# Fitting a nanobody to a glyoxalase strand and its neighboring loops

A proline sits in a loop of the glyoxalase from Streptomyces lydicus, offering a binder both a nonpolar ring and a backbone oxygen. Nearby, a strand of this target leads into an acidic turn, and a helix borders the site. The binder is a nanobody, altered one mutant at a time, with each compared against the current lead. Nothing here is measured at the bench: the structures and all effects on binding are a model's predictions.

Target sequence: MTVLKTYARLWTEDLDRALPLLQQLTGAQLDLRLAFQDVELAALGNFLVIAGPAEERAKYAHASATVVVEDLDDLQTTLKAADATVTTPATAGPTGRFLYARHVDGAEIEYVEWAPELRRRLLGR

Starting nanobody: QVQLVESGGALVQPGGSLRLSCAASGFPVSEATVRWYRQAPGKEREWVAGMSYVGGYKSYEDSVKGRFTISRDDARNTVYLQMNSLKPEDTAVYYCNVVTEGRYWGQGTQVTVSS

Predicted starting complex, target first:
């Protein structure tokens, strides 16, 4: 099991208002910009910015981070051995497969396995 | 310059079918998230369907699942919404939306489902 990338989640009404400061602070290029249902998502540096109407983005507020892993099944095995609870089972999403888990300390994290082509494009491997 | 032009809206009877088109220019649709929204009179615009450029992942609002299908034709640079089993509550102006480096909207096409 290998963590490939970690994103801190941020929530905003409008991506275009939020991104300039983050670009300045990180010096990074945008990894991804896409939409899912009624929200927009942008991954930049180690931030995942979730934008949209308040009720829509609130659906994502329960998790503090998005963590990209090499193998979601291996990750789930490790989480269960550490007594974490899978709160959303592994399912298909816009960038690959994802699940949500709550760790024993109460932290809730989205874990993502990127589709292979996306992983290669963003990480070169 | 990004432009989106919807077409295909019409008056149809309940149970009927329509296919909406969204002709895009200024960017390839294969590199954008594409979405359909609709707005009924007196209501807020609501998300209906979306298609990711990564893996072609499709998603739908619950009330249209099984009846509506989003698709795209990369050669024609056009996005479609196939609407089957239409109901009066599907009456709305339908808008094409894309997210690339920015967010862009079409001008809308009217769908009316009525006897």
């Amino acid at each position: 099991m290998t963590v490939l990338k970690t994103y801190a989640r941020l929530w905003t009404e409008d991506l275009d208002r939020a991104l300039p400061l983050l670009q300045q602070l990180t010096g990074a290029q945008l990894d991804l910009r896409l939409a899912f249902q009624d929200v927009e998502l942008a991954a930049l540096g180690n931030f995942l910015v979730i934008a949209g109407p308040a009720e829509e983005r609130a659906k994502y507020a329960h998790a503090s981070a998005t963590v990209v892993v090499e193998d979601l099944d291996d990750l789930q095995t490790t989480l269960k051995a550490a007594d974490a609870t899978v709160t959303t089972p592994a399912t298909a999403g816009p960038t690959g497969r994802f699940l949500y888990a709550r760790h024993v300390d109460g932290a809730e994290i989205e874990y993502v396995e990127w589709a292979p082509e996306l992983r290669r494009r963003l990480l070169g491997r | 310059q990004v432009q989106l032009v919807e077409s295909g809206g019409a008056l149809v009877q309940p149970g009927g079918s329509l296919r909406l088109s969204c002709a895009a220019s200024g960017f390839p649709v294969s590199e954008a998230t594409v979405r359909w929204y609709r707005q009924a009179p007196g209501k807020e615009r609501e998300w209906v369907a979306g298609m990711s450029y990564v893996g072609g992942y499709k998603s739908y609002e619950d009330s249209v699942k099984g009846r509506f299908t989003i698709s795209r034709d990369d050669a024609r640079n056009t996005v479609y919404l196939q609407m089957n089993s239409l109901k009066p509550e599907d009456t709305a102006v339908y808008y094409c939306n894309v997210v690339t480096e920015g967010r862009y909207w079409g001008q809308g096409t009217q769908v009316t489902v009525s006897s």

Numbering runs sequentially along each chain, without an antibody scheme. Target residues are always introduced as such, and all others belong to the nanobody.

At the start, CDR2 lies against that proline, target P94. In CDR1, T33 and R35 form hydrogen bonds to the backbone of target A35 and Q37, respectively. Framework residues Y37 and W47 meet the turn at target D38, while CDR3 reaches target R33 and E40.

## CDR2 and the proline loop

The first mutant is S52R+V99E. S52 rests on target P94 and hydrogen-bonds to its backbone, while V99, in CDR3, lies against target R33, L34, A35 and E40. By the model, this mutant is far less likely to bind. No reliable bound arrangement emerges. Arginine may crowd the loop and glutamate may be repelled by target E40, but the pair cannot separate these effects.

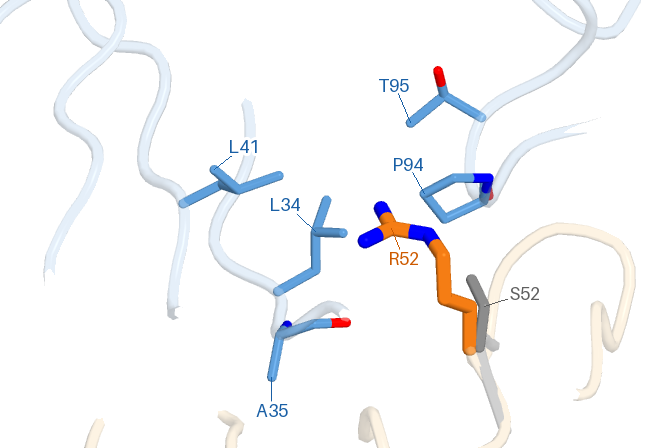
S52R, overlaid on the earlier design's pose near target A35, P94 and T95, with the old side chain gray, the new one orange and target residues blue. Here and below, any dashes link polar atoms that lie close in one sampled model; some don't hold up in repeat predictions, and the text doesn't count them.

V54P replaces a CDR2 valine that touches target T95 and the helix residue L118. Binding becomes less likely in the prediction, so the starting design remains the current lead. Proline keeps both contacts, but S52 loses its bond to target P94 and Y57 leaves target A92. Proline restricts the backbone, which may displace its neighbors in this version of the loop.

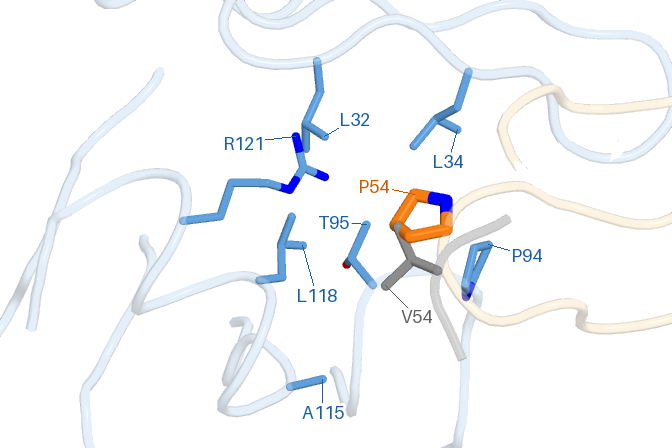
V54P beside target P94, T95 and L118.

S59N changes a CDR2 serine that only grazes target F36 and Q37. The model finds this mutant more likely to bind, and it becomes the current lead. N59 settles against target F36 and hydrogen-bonds to the backbone of target Q37. The longer side chain probably lets its amide bridge a gap that serine cannot.

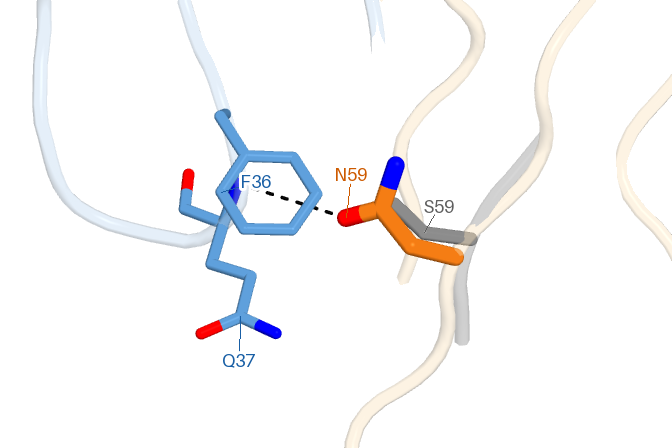
S59N with target F36 and Q37.

Y57K swaps the CDR2 tyrosine lying across target F36, A92, G93 and P94. The result is predicted to be much less likely to bind, and its position on the target is uncertain. A flat ring suits a surface made of glycine, proline and phenylalanine, whereas a flexible, charged lysine probably covers it poorly.

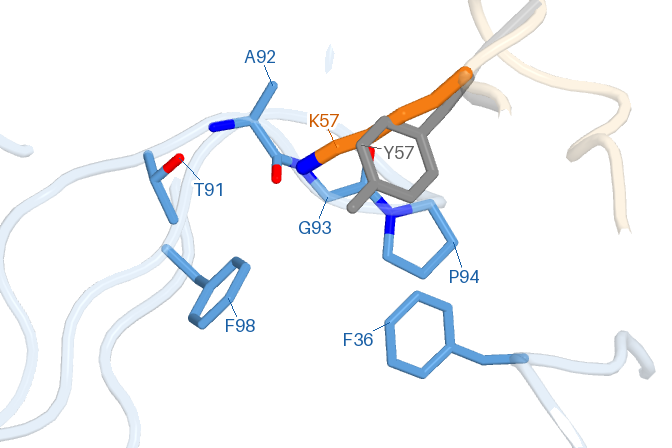
Y57K, overlaid on the earlier design's pose, with target F36, A92, G93 and P94.

V54N puts an amide in place of the valine next to target T95 and L118. The modelled chance of binding falls steeply. N54 finds no stable partner, and the hydrogen bonds from S52 to target P94 and from Y53 to target R121 disappear, as does the contact of N59 with target F36. A polar group seems a poor match for the target's leucine.

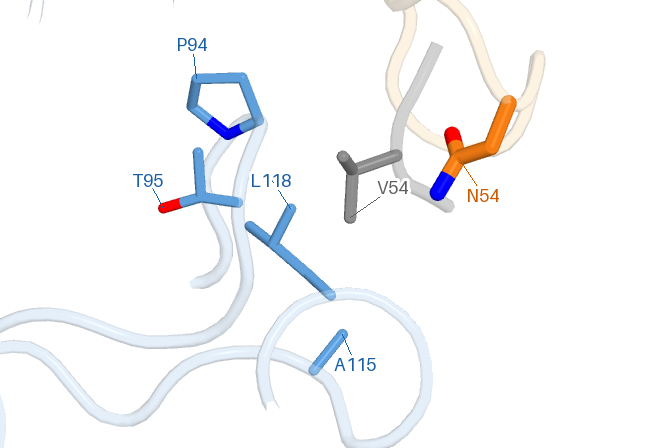
V54N near target T95, A115 and L118.

## CDR1 and CDR2 along the strand

R35M replaces an arginine that touches target A35, bonds to the backbone of target Q37 and, in the current lead, forms a salt bridge with target E40. The model rates it far less likely to bind and cannot place it with confidence. Methionine is long but has neither the charge nor the hydrogen-bond donors that this acidic turn appears to favor.

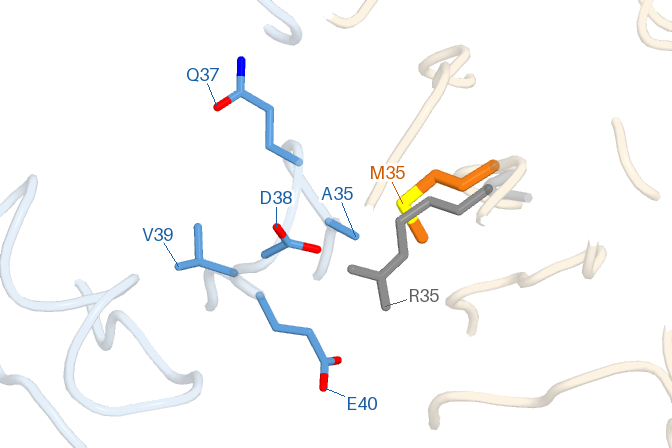
R35M with target A35, Q37 and E40.

T33S+G55L changes both loops. T33 contacts target L34 and A35 and bonds to the latter's backbone, while G55 has no lasting contact. Together the swaps make binding more likely, by the model, and both join S59N in the current lead.

S33 preserves the threonine's contacts, and L55 reaches target T95 and A115. New hydrogen bonds link R35, W47 and Y53 to the backbone of target V39, Q37 and R33, respectively, although Y53 releases target R121 and V54 leaves target T95. The leucine's added nonpolar surface is a plausible benefit, but neither swap is tested alone.

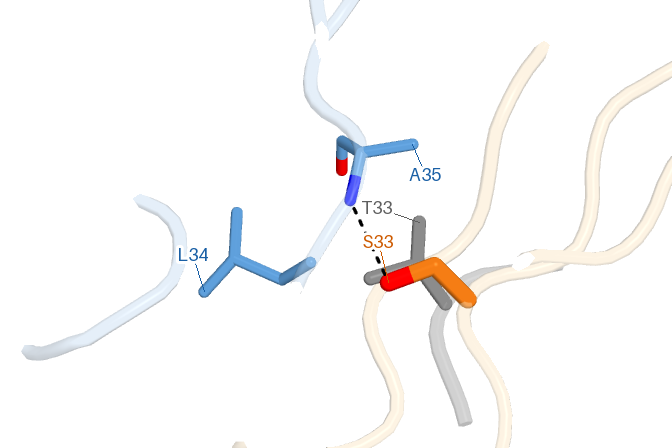
The T33S swap beside target L34 and A35.

In R35L+Y53L, the outgoing arginine touches target A35 and bonds to the backbone of target Q37 and V39. The outgoing tyrosine leans on target L34 and bonds to the backbone of target R33. This mutant is computed to be far less likely to bind. L35 retains only target A35, L53 merely brushes the surface, S33 loses its packing against target A35, and Y37 lets go of target D38. Leucine side chains cannot hydrogen-bond, which could matter at either position.

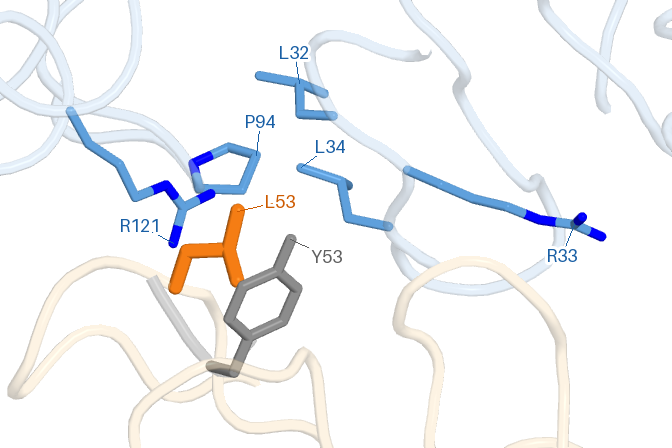
The Y53L swap among target R33, L34, P94 and R121.

Y53R alters only that tyrosine, the partner of target R33 and L34. Predicted binding is much less likely, with no dependable structure for the complex. Losing the ring may hurt, as may bringing a positive charge near target R33 and R121.

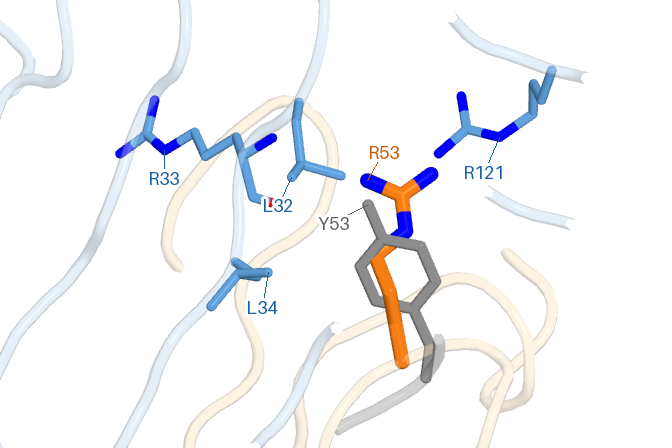
Y53R, overlaid on the earlier design's pose, near target R33, L34 and R121.

## CDR3 beside the charged residues

V99Y enlarges the valine nestled against target R33, L34, A35 and E40. The model judges the mutant less likely to bind. Tyrosine keeps those contacts, adds target L15 and hydrogen-bonds to target R33, while R35 regains its salt bridge with target E40. However, R35 and W47 lose their bonds to the backbone of target V39 and Q37, respectively, and R103 loses a salt bridge with target D16. Making room for the ring may cost more than its contacts return.

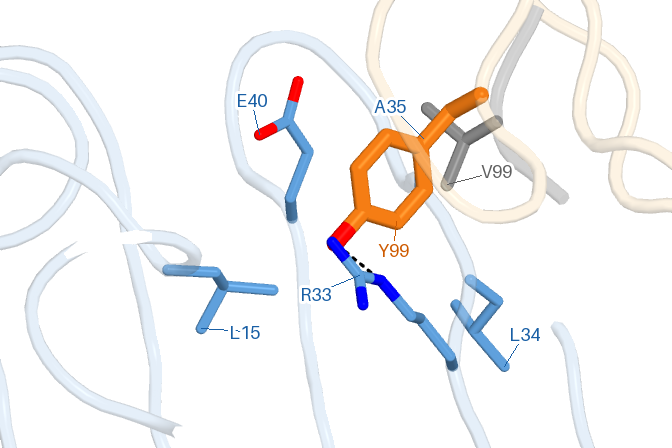
V99Y with target L15, R33 and E40.

V99D gives the same valine's place, between target R33 and E40, to an acid of similar size. Binding is far less likely by the model, which settles on no convincing arrangement. Stripping water from a carboxylate beside target E40 is probably costly, and the same could apply to the earlier V99E.

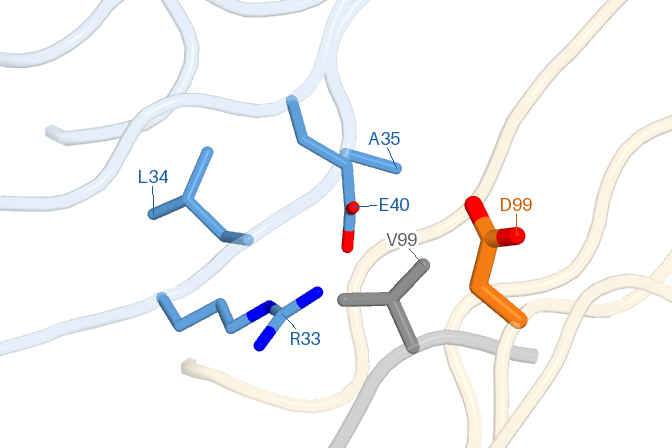
V99D with target R33, L34, A35 and E40.

## Between the strand, proline loop and helix

V54P now enters a design carrying T33S+G55L+S59N, where the valine touches only target L118. Here the mutant is more likely to bind, according to the model, and becomes the current lead. P54 contacts target T95 and L118, and S52 bonds to the backbone of target A35. Y53 trades target R33 and L34 for a hydrogen bond to target R121.

The same swap was unfavorable in the starting design. Proline's rigidity may suit the loop once its neighbor is leucine rather than glycine, though any of the intervening swaps could contribute.

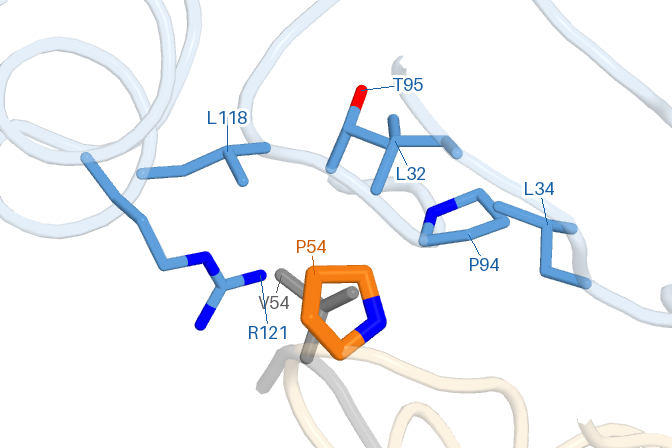
V54P among target L34, T95, L118 and R121.

S33Y replaces the serine that touches target L34 and A35 and bonds to the latter's backbone. The predicted likelihood of binding drops sharply. Tyrosine still touches both residues, but the bond is gone, as are those from S52 and N59 to the target backbone. Although R103 gains contact with target E40, the bulky ring probably disturbs the close fit along the strand.

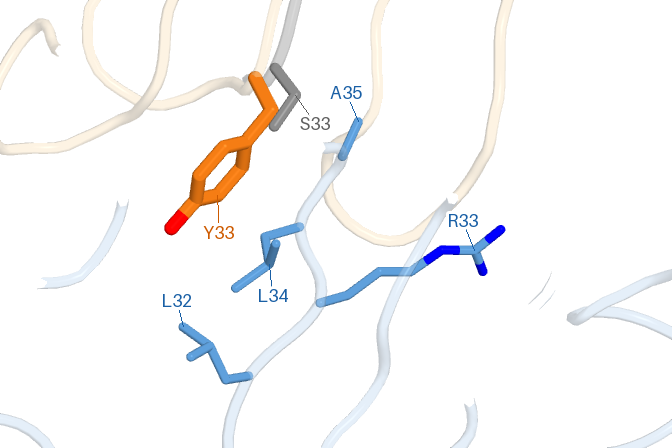
S33Y along target L32, R33, L34 and A35.

S52L exchanges the serine that rests on target P94 and now bonds to the backbone of target A35. This makes binding far less likely in the model. Leucine touches target A35, F36 and P94 without the hydrogen bond, while S33 loses target L34 and N59 loses both target F36 and its backbone bond. The space seems suited to a small hydroxyl-bearing residue.

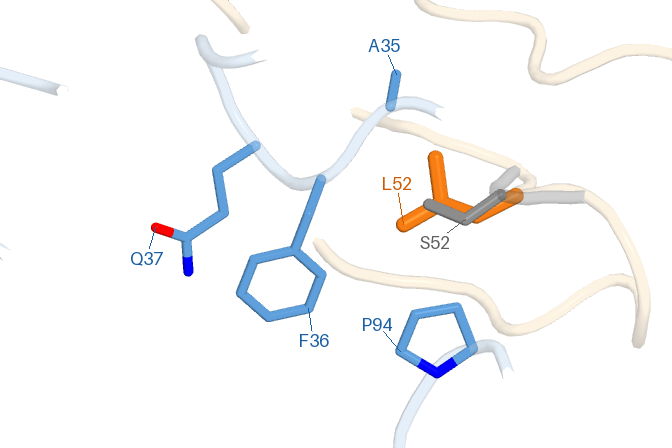
S52L with target A35, F36, Q37 and P94.

R35Y puts a ring where arginine contacts target A35 and bonds to the backbone of target Q37. The model considers this mutant much less likely to bind and gives no trustworthy placement. Tyrosine can donate a hydrogen bond, but like methionine and leucine it lacks the positive charge and flexible polar tip that probably suit this turn.

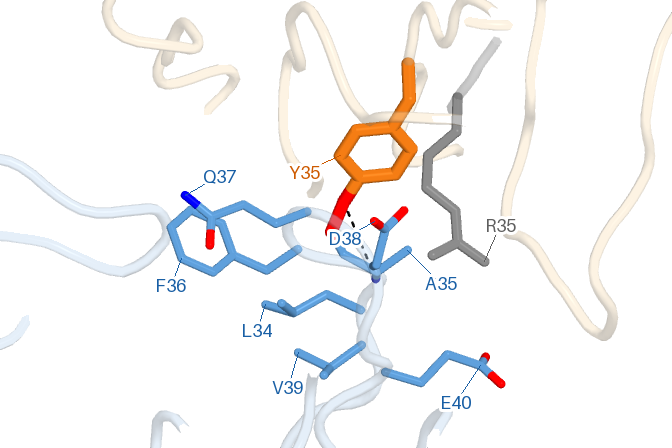
R35Y near target A35, Q37, D38 and E40.

P54S replaces the proline lying against target T95 and L118. The computed chance of binding is far lower, and the complex is poorly defined. Serine would loosen the loop and offer less nonpolar surface, an explanation consistent with the asparagine result here.

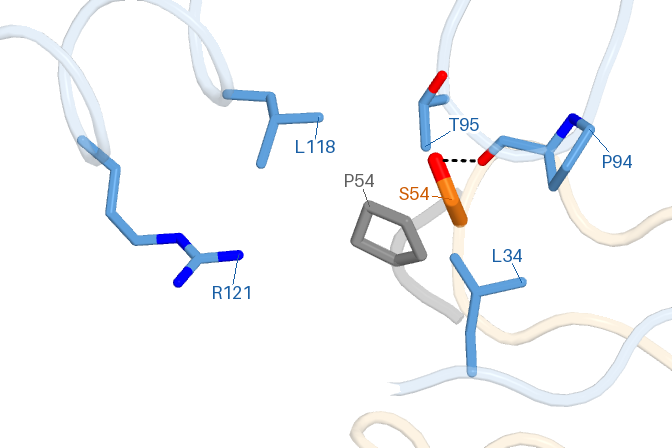
P54S near target P94, T95 and L118.

S52L+E101W pairs the swap at the serine beside target A35 and P94 with one in CDR3, where E101 makes a backbone hydrogen bond with target R33. By the model, the pair is far less likely to bind, leaving no reliable contacts to inspect. S52L is already very unfavorable alone, so the tryptophan's effect remains unknown.

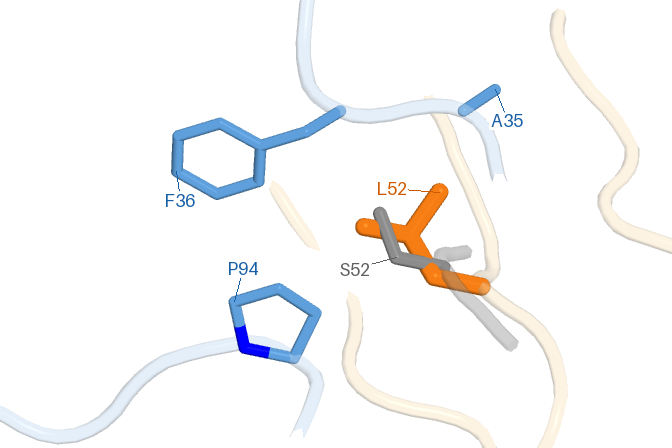
The S52L swap beside target A35, F36 and P94.

P54L offers target T95 and L118 a larger nonpolar side chain in place of proline. It comes out less likely to bind in the prediction. Leucine keeps target L118 but exchanges target T95 for L32, and S52 loses its bond to target A35. Its nonpolar character may explain why the setback is smaller than with serine, while its shape seems to fit less well than proline's.

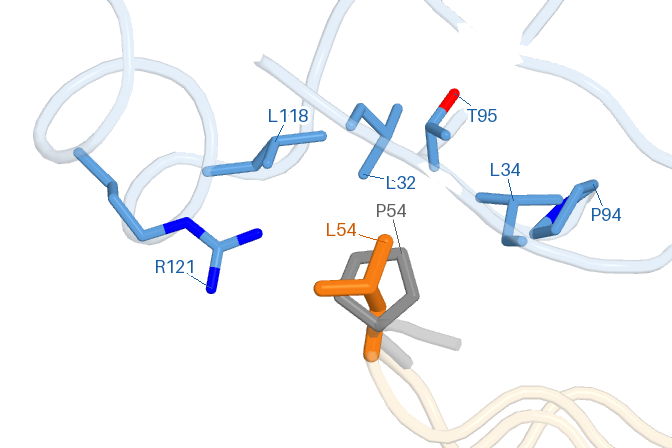
P54L among target L32, T95 and L118.

## The whole interface

The best design overall carries T33S+V54P+G55L+S59N and is, by the model, far more likely to bind than the start, with a confidently predicted interface.

Final nanobody: QVQLVESGGALVQPGGSLRLSCAASGFPVSEASVRWYRQAPGKEREWVAGMSYPLGYKNYEDSVKGRFTISRDDARNTVYLQMNSLKPEDTAVYYCNVVTEGRYWGQGTQVTVSS

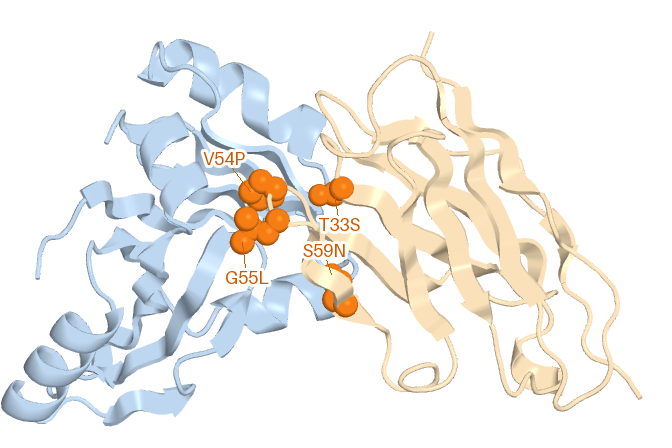
The whole final complex, with the target pale blue, the nanobody pale orange and side chains that differ from the start as orange spheres.

The predictions favor a binder that hydrogen-bonds to the target's exposed backbone. That means small hydroxyl-bearing residues at 33 and 52 for target A35, and arginine at 35 and asparagine at 59 for target Q37. Around these, they favor tyrosines at 53 and 57, a compact nonpolar residue at 54 and valine at 99. Proline is preferred at 54 only in the background containing S33, L55 and N59. Y37, W47 and R103 also contact the target's acidic residues, though no swap tests them.

The changes to avoid, on these predictions, are bulk at 33 or 52, loss of arginine at 35, positive charges replacing the tyrosines at 53 or 57, polar side chains at 54, and an acid or large ring at 99. A larger side chain's extra contacts seem a poor trade when they come with a net loss of hydrogen bonds to the target backbone.